The target is a winged helix-turn-helix transcriptional regulator from Bacillota, possibly a single domain of the full protein.

Target sequence: MHLAEDAASSIHSQPGGIYSVGDIAVDVDRHEVTLAGKRVELTPKEFELLLAFVKNPGKVLTRDFLLDTIWGYDFYGDTRVVDVHVSHLRDKIEEDPVSPRYLKTVRGVGYKLECA

Its site combined helical residues, including hydrophobic L51, A52 and F65, basic K55 and acidic D64 and D68, with loop residues such as G72, Y73 and T79. The binder was an antibody Fv, numbered sequentially along each chain. Its residues are marked heavy or light here, and unmarked residues are the target's.

Starting design: VH: EVKLQESGPGLVAPSQSLSITCTVSGFSDNFGPVNWVRQPPGKGLEWLGMILAFGSTAYNSALKSRLSISKDNSKSQVFLKMNSLQTDDTARYYCARGDQFTPPLAMHYWGQGTSVTVSS VL: DIELTQSPASLAVSLGQRATISCRASKSVDTSYATKMFWYQQKPGQPPKLLIYLASKRASGVPDRFWGSGSGTDFTLNIHPVEEEDAATYYCQHAFQAPETFGAGTKLEIK

This is the structural model for those sequences.
């Protein structure tokens, strides 16, 4: 039985375009990200990547999905661009990027964001 | 319910510009790419271009100099503008987008299209 | 641009038989993760309907009698057994690079 009231249910909060998972808050209208209230500076692609995850908390997003939705045709042959940006994002939102709390690898499939 | 609806001018004179609005509703976000596709009467499908959630675009190379695709995320609207219309631009114009979860570049959802006739 | 060549341009098939439609790409449409080939059905007066995505996967609600196969440059759409409602024009489309392109279409008629 799946828990219907986990932190993922907060993804349906729509006013002002604010999405949150655990201590991560993304304000779409202001293009701002905070971690436990402290501002985190992201590049445009890191922001788009984080936003894709906070809109889909607990769901595995494949590398192909992320590539198509964030980069479209703007990556020319290097599909590893997703992995590179996930690594950069972990450096900014994880206390320990090697043992991530939020942004987890699902081997052979892709990545997911969840609050443990 | 997911719905795309195109709204355009119907009849346009040669050399003038075309503007079409695609209103996208029933999605919880505006995340997936939105495509524009046209079909001349009795002919096949021609991809015109697409726009990503944050405004990045790609265009049909043959039409690129005359096309502009933009969006207003707050209104869930996507806009197609095409300049310097000729009679062979007469077609039904569609907007289409994918499912937000699995095949993002597949065009799962299509509007009914809007007919544009370019005639003097 | 990647050109998609569909064959045949039209075909007529008896009820219950197999229809096979070919699509050849001028360049491979495989990425490291997926084959970026799609098939659509279009009936007169209607928008296209997605049948097959990523070369071989059926869209929601598409019957088992439709299946796609192929990789790289050579693709097929199969319909077996053909039913009356399958009379339509079928298009292949790639999304490997910009611009996306469609094949010219294959018109299927039921004898």
């Amino acid at each position: 039985m799946h828990l219907a009231e986990d932190a993922a249910s907060s993804i349906h909060s729509q006013p002002g375009g604010i999405y949150s998972v655990g201590d991560i808050a993304v304000d779409v209208d202001r293009h701002e990200v905070t971690l436990a209230g402290k501002r985190v500076e992201l590049t445009p692609k890191e922001f788009e990547l984080l936003l894709a995850f906070v809109k889909n908390p607990g769901k595995v997003l494949t590398r192909d999905f992320l590539l198509d939705t964030i980069w479209g045709y703007d990556f020319y042959g290097d599909t590893r661009v997703v992995d590179v940006h996930v690594s950069h994002l972990r450096d900014k939102i994880e206390e320990d990027p090697v043992s991530p709390r939020y942004l987890k690898t699902v081997r052979g499939v892709g990545y997911k964001l969840e609050c443990a | 319910e997911v719905k795309l609806q195109e709204s355009g001018p119907g009849l346009v004179a040669p050399s003038q510009s075309l503007s079409i609005t695609c209103t996208v509703s029933g999605f919880s976000d505006n995340f997936g790419p939105v495509n524009w596709v046209r079909q001349p009467p009795g002919k096949g499908l021609e991809w015109l271009g697409m726009i990503l959630a944050f405004g990045s675009t790609a265009y049909n190379s043959a039409l690129k100099s005359r096309l502009s695709i933009s969006k207003d995320n707050s209104k869930s609207q996507v806009f197609l503008k095409m300049n310097s219309l000729q009679t062979d631009d007469t077609a039904r114009y569609y907007c289409a987008r994918g499912d937000q979860f699995t095949p993002p570049l597949a065009m799962h959802y299509w509007g009914q299209g809007t007919s544009v006739t370019v005639s003097s | 641009d990647i050109e998609l060549t569909q064959s045949p341009a039209s075909l007529a098939v008896s009820l219950g038989q197999r229809a096979t439609i070919s699509c050849r790409a001028s360049k491979s449409v495989d990425t490291s993760y997926a084959t970026k080939m799609f098939w659509y059905q279009q009936k007169p007066g209607q928008p296209p309907k997605l049948l097959i995505y990523l070369a071989s996967k059926r869209a929601s609600g598409v019957p088992d009698r439709f299946w796609g196969s192929g990789s790289g440059t050579d693709f097929t759409l199969n319909i077996h057994p053909v039913e009356e409602e399958d009379a339509a024009t079928y298009y292949c489309q790639h999304a490997f690079q910009a611009p996306e392109t469609f094949g010219a279409g294959t018109k299927l008629e039921i004898k």

Every structure and binding outcome described here was computed rather than measured. Each candidate was built from, and compared with, the best design so far, called the baseline.

## Candidate 1

Light K36R left predicted binding about the same. In CDR-L1, lysine had formed salt bridges with D64 and D68, whereas arginine bridged only D68. A backbone hydrogen bond from light A95 to Y73 also disappeared. Keeping a positive charge beside D68 may have been enough, and the baseline stood.

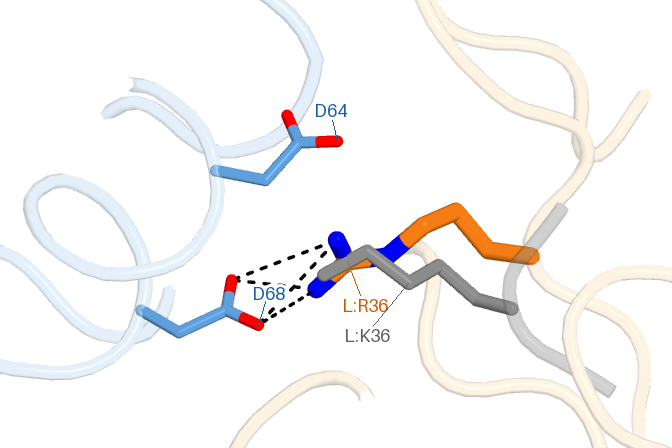
Light K36R is shown near D64 and D68, with the old side chain gray, the new one orange and target residues blue. These views use one predicted model apiece and draw its polar contacts as dashes; only those that persist from model to model count as bonds in the text.

## Candidate 2

With heavy F31L, M50E and L52I, the modelled interaction got weaker. Heavy 31, in CDR-H1, traded A52 and T69 for L51. In CDR-H2, isoleucine added I70 to leucine's contacts with W71 and G72, while glutamate lay against Y73 as methionine had. Placing a charge against that ring may have been costly, but no substitution was isolated. None was kept.

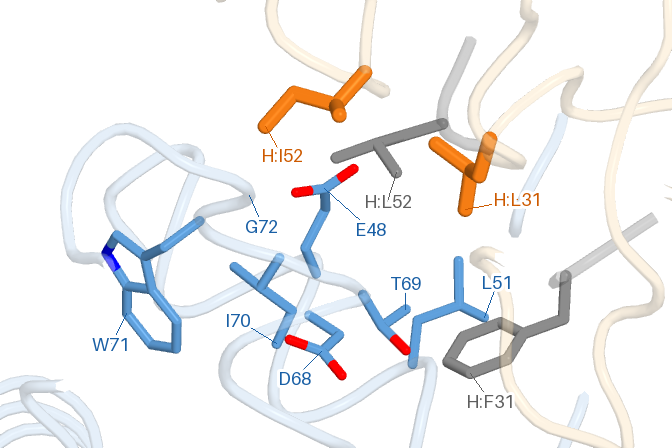
Heavy L52I and F31L are shown with target residues including L51, T69, I70, W71 and G72.

## Candidate 3

Heavy S56I was predicted to bind far worse. This CDR-H2 serine had only grazed K45, yet the variant could not be placed reliably on the target. So faint a contact does not explain the loss, though a bulky, branched side chain may have crowded the loop. Serine stayed.

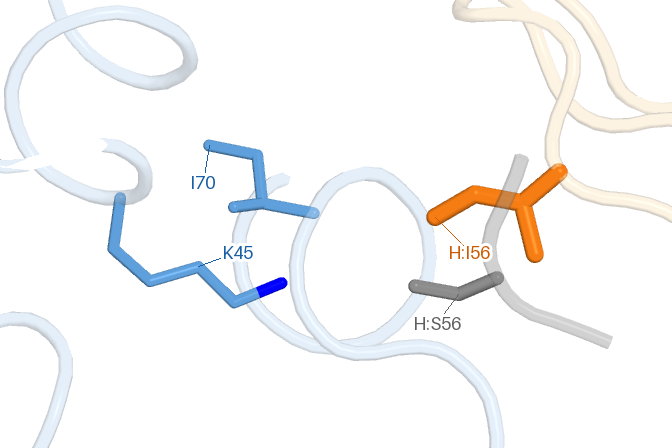
Heavy S56I is shown with K45 and I70.

## Candidate 4

Heavy F101P, heavy P104R and light S32G made predicted binding far weaker, with no dependable pose. Heavy P104 in CDR-H3 had rested against F65, D68 and T69, while heavy F101 and light S32 had only brushed K59 and T79, respectively. Moving prolines and adding glycine can reshape loops, so any of the three might have been responsible. All were discarded.

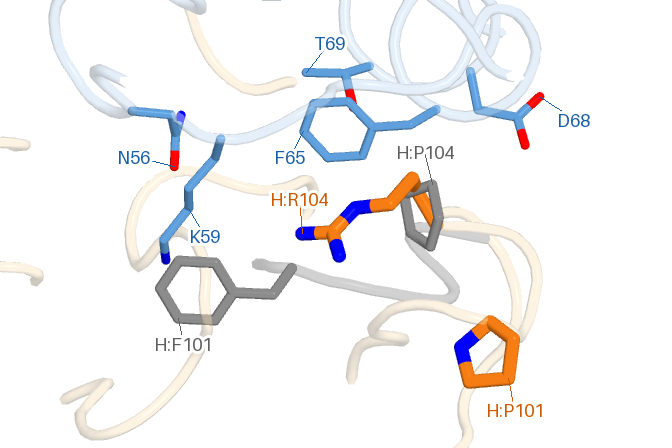
Heavy P104R and F101P are shown with N56, K59, F65, D68 and T69.

## Candidate 5

The combination of heavy F31L, heavy L105M and light K36R was predicted to bind better. Heavy L31 kept A52 but exchanged T69 for K55. In CDR-H3, flexible methionine reached G72 as well as leucine's partners, D68 and Y73. Light R36 again bridged only D68, and the light A95 hydrogen bond was again lost.

Since light K36R alone had changed little, the gain probably involved one or both heavy substitutions. All three entered the baseline.

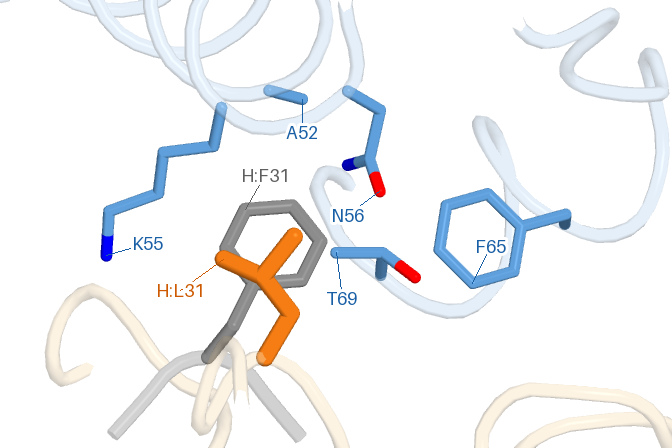
Heavy F31L is shown with A52, K55, N56, F65 and T69.

## Candidate 6

Light Y33R, R36Y and Q97N left the modelled interaction much weaker. Light Y33 had lain against D64, L67 and T79. Its replacement bridged D64 and D68 and contacted L67, G77 and T79, but tyrosine at light 36 lost the salt bridge and scarcely reached D68. Light 97, in CDR-L3, remained marginal.

The pose shifted, adding contacts such as a hydrogen bond from heavy S28 to K59 while separating heavy L52 from G72. Positive charge was apparently not freely movable within CDR-L1, although the effects were confounded. The baseline held.

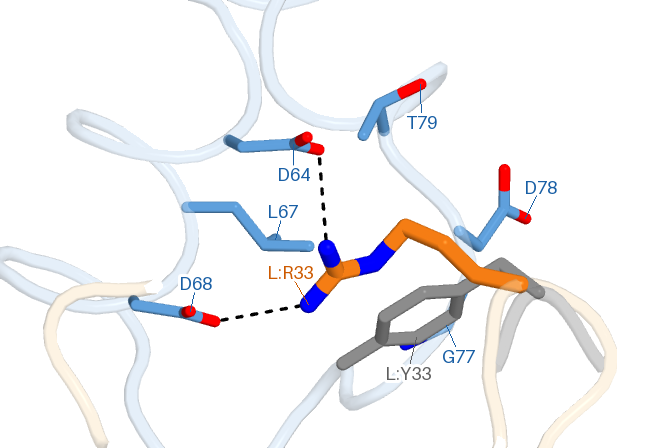
Light Y33R is shown near D64, L67, D68 and T79, with the old binder laid onto the new pose.

## Candidate 7

After light T31S, predicted binding was essentially unchanged. Neither residue made a lasting target contact from this CDR-L1 position, so removing a methyl group probably mattered little. It was not adopted at this step.

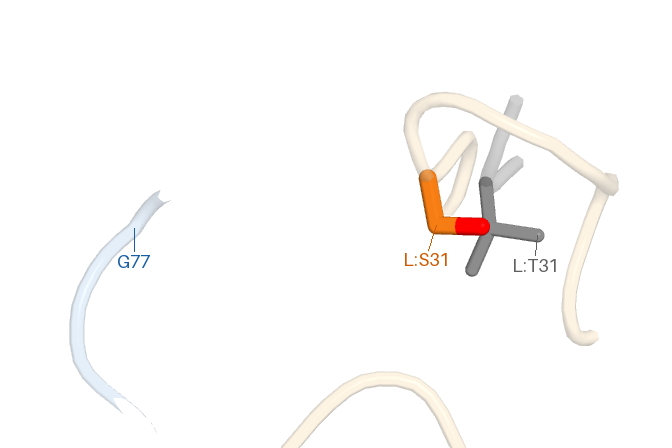
Light T31S is shown with G77.

## Candidate 8

Predicted binding was far weaker with heavy L52S, P104L and M105D, and no trustworthy pose emerged. Heavy L52 had covered W71 and G72, heavy P104 had met F65 and D68, and heavy M105 had spanned D68, G72 and Y73. Serine offers less hydrophobic surface, leucine lacks proline's rigidity, and aspartate could repel D68. Each was a plausible cause, and the set was dropped.

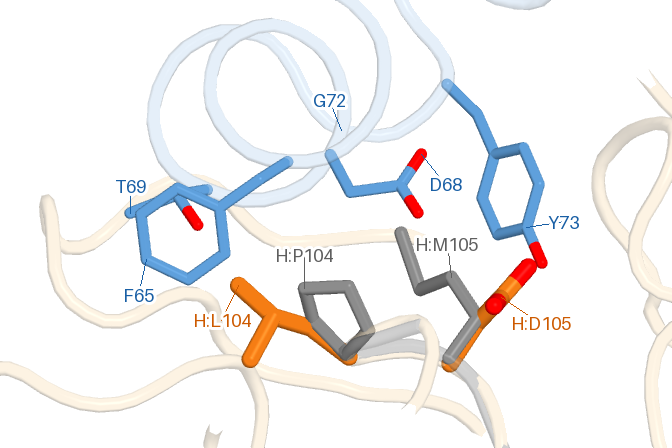
Heavy P104L and M105D are shown with F65, D68, T69, G72 and Y73, the variant laid onto the earlier design's pose.

## Candidate 9

Carrying heavy F54K, light S32Q and light Q97W, this candidate was predicted to bind much worse and had no reliable placement. The CDR-H2 phenylalanine had pressed against E48 and L51, whereas both light residues had been peripheral. Lysine might seem suited to E48, but losing the ring may have cost more, or the larger light side chains may have interfered. None was retained.

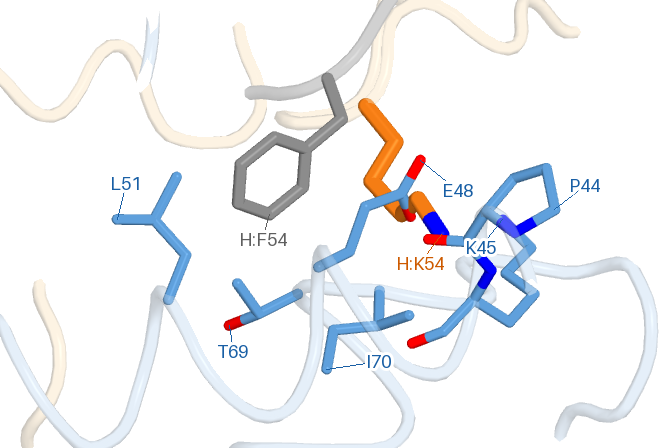
Heavy F54K is shown with residues including E48, L51 and I70, the variant laid onto the earlier design's pose.

## Candidate 10

The modelled interaction got far weaker with light Y33K, R36V and A95K. Light 33 left D64, L67 and T79 for G77 and D78, valine lost the D68 salt bridge, and light K95 only skimmed Y73 and Y76. In the shifted pose, the heavy chain gained contacts with A52, K59 and F65, but heavy L52 and M105 both lost G72. The new lysines apparently could not substitute for the original anchors, and the baseline remained.

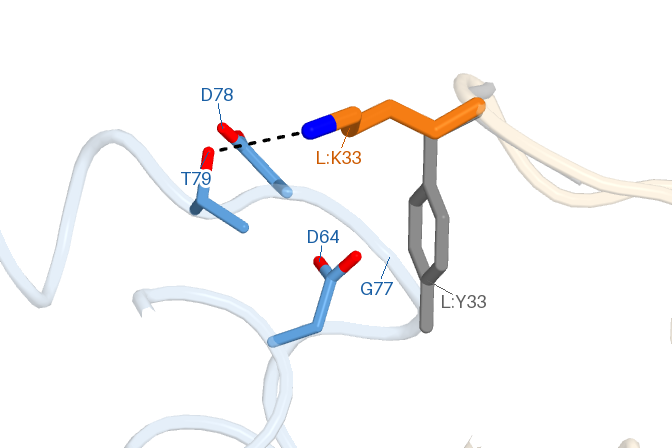
Light Y33K is shown near D64, G77, D78 and T79, with the old binder laid onto the new pose.

## Candidate 11

Heavy G32P made predicted binding stronger. The CDR-H1 glycine had no consistent contact, and proline only just reached T69, but heavy P104 also regained its contact with T69. Proline restricts the backbone, so it may have held the loop in a favorable shape. This substitution joined the baseline.

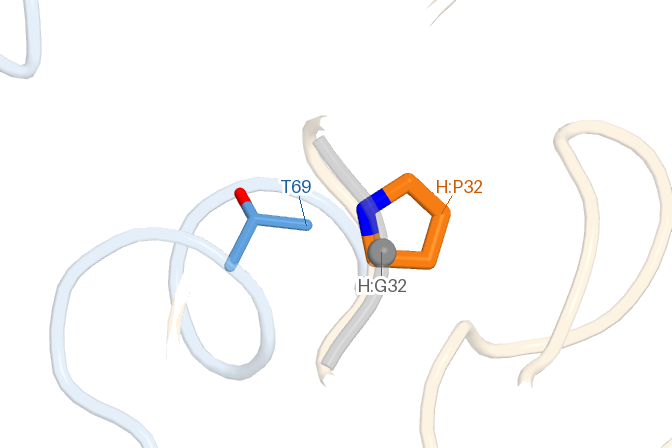
Heavy G32P is shown with T69.

## Candidate 12

Light Y33M, R36K and A95Y were together predicted to bind far worse. Methionine gave up tyrosine's contacts with D64 and T79 and merely brushed G77. Lysine hardly reached D68, although light Y95 made fuller contact with Y73 than alanine had. Because lysine had formed salt bridges in the starting design, its failure to do so here probably reflected the surrounding changes. The baseline was kept.

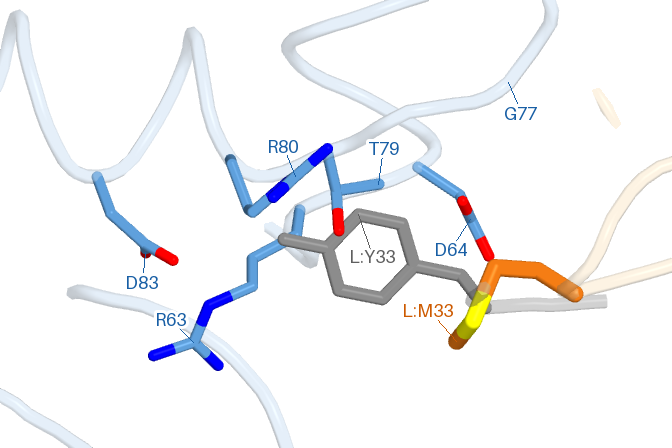
Light Y33M is shown with residues including R63, D64, G77 and T79.

## Candidate 13

Heavy N30D, light T31S and light E100Q left the modelled interaction about level. In CDR-H1, heavy 30 went from grazing Q14 to forming a salt bridge with K55. In CDR-L3, glutamine preserved glutamate's packing and hydrogen bond with Y73. Light S31 made no steady contact, and the light A95 hydrogen bond returned. The added contacts brought no clear benefit, so the baseline stood.

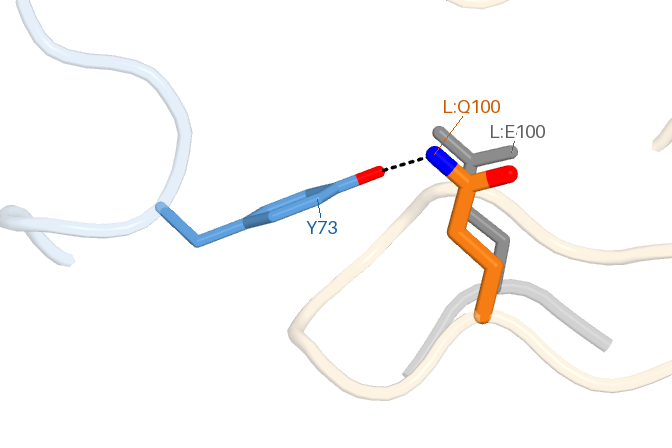
Light E100Q is shown with Y73.

## Candidate 14

With heavy N30D, light T31S and light S32P, predicted binding was stronger. The K55 salt bridge and light A95 hydrogen bond appeared again, and light S31 still lacked a steady partner. Proline at light 32 settled against T79, where serine had made no lasting contact. Comparison with candidate 13 suggested either that proline helped or that light E100Q had masked a gain. All three substitutions were carried forward.

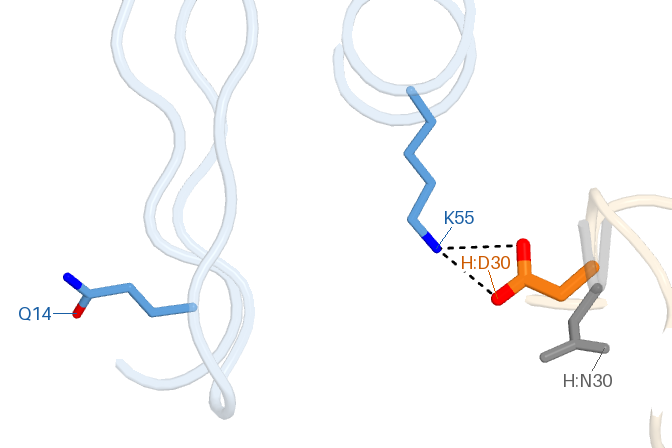
Heavy N30D is shown with Q14 and K55.

## The resulting design

Candidate 14 was the best overall, with a confidently modelled interface and far stronger predicted binding than the start. It carried heavy N30D, F31L, G32P and L105M, and light T31S, S32P and K36R.

Final design: VH: EVKLQESGPGLVAPSQSLSITCTVSGFSDDLPPVNWVRQPPGKGLEWLGMILAFGSTAYNSALKSRLSISKDNSKSQVFLKMNSLQTDDTARYYCARGDQFTPPMAMHYWGQGTSVTVSS VL: DIELTQSPASLAVSLGQRATISCRASKSVDSPYATRMFWYQQKPGQPPKLLIYLASKRASGVPDRFWGSGSGTDFTLNIHPVEEEDAATYYCQHAFQAPETFGAGTKLEIK

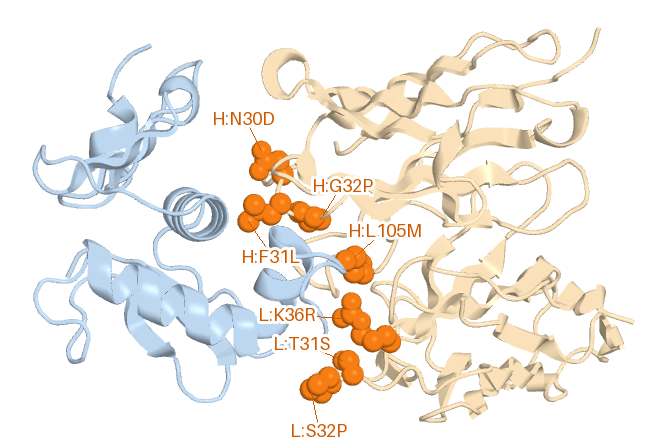
The whole final complex is shown with the target pale blue, the binder pale orange and side chains that differ from the start as orange spheres.

The predictions favored hydrophobic side chains across the helical surface: heavy L31 on A52, F65 and T69, heavy F54 on E48, L51 and I70, and heavy P104 on F65, D68 and T69. Heavy L52 covered W71 and G72. Y73 was surrounded by heavy M50 and M105 and light A98, with hydrogen bonds from light E100 and the light A95 backbone.

The favored design also had a basic residue at light 36 facing D68, an acidic one at heavy 30 facing K55, and tyrosine at light 33, lying along R63, D64 and L67 and hydrogen bonding to the T79 backbone. Proline suited heavy 32 and possibly light 32.

The predictions argued against isoleucine at heavy 56. Less decisively, since these changes came in groups, they disfavored replacing light Y33, removing the charge at light 36, or putting charged or small polar residues into the heavy chain's hydrophobic contacts.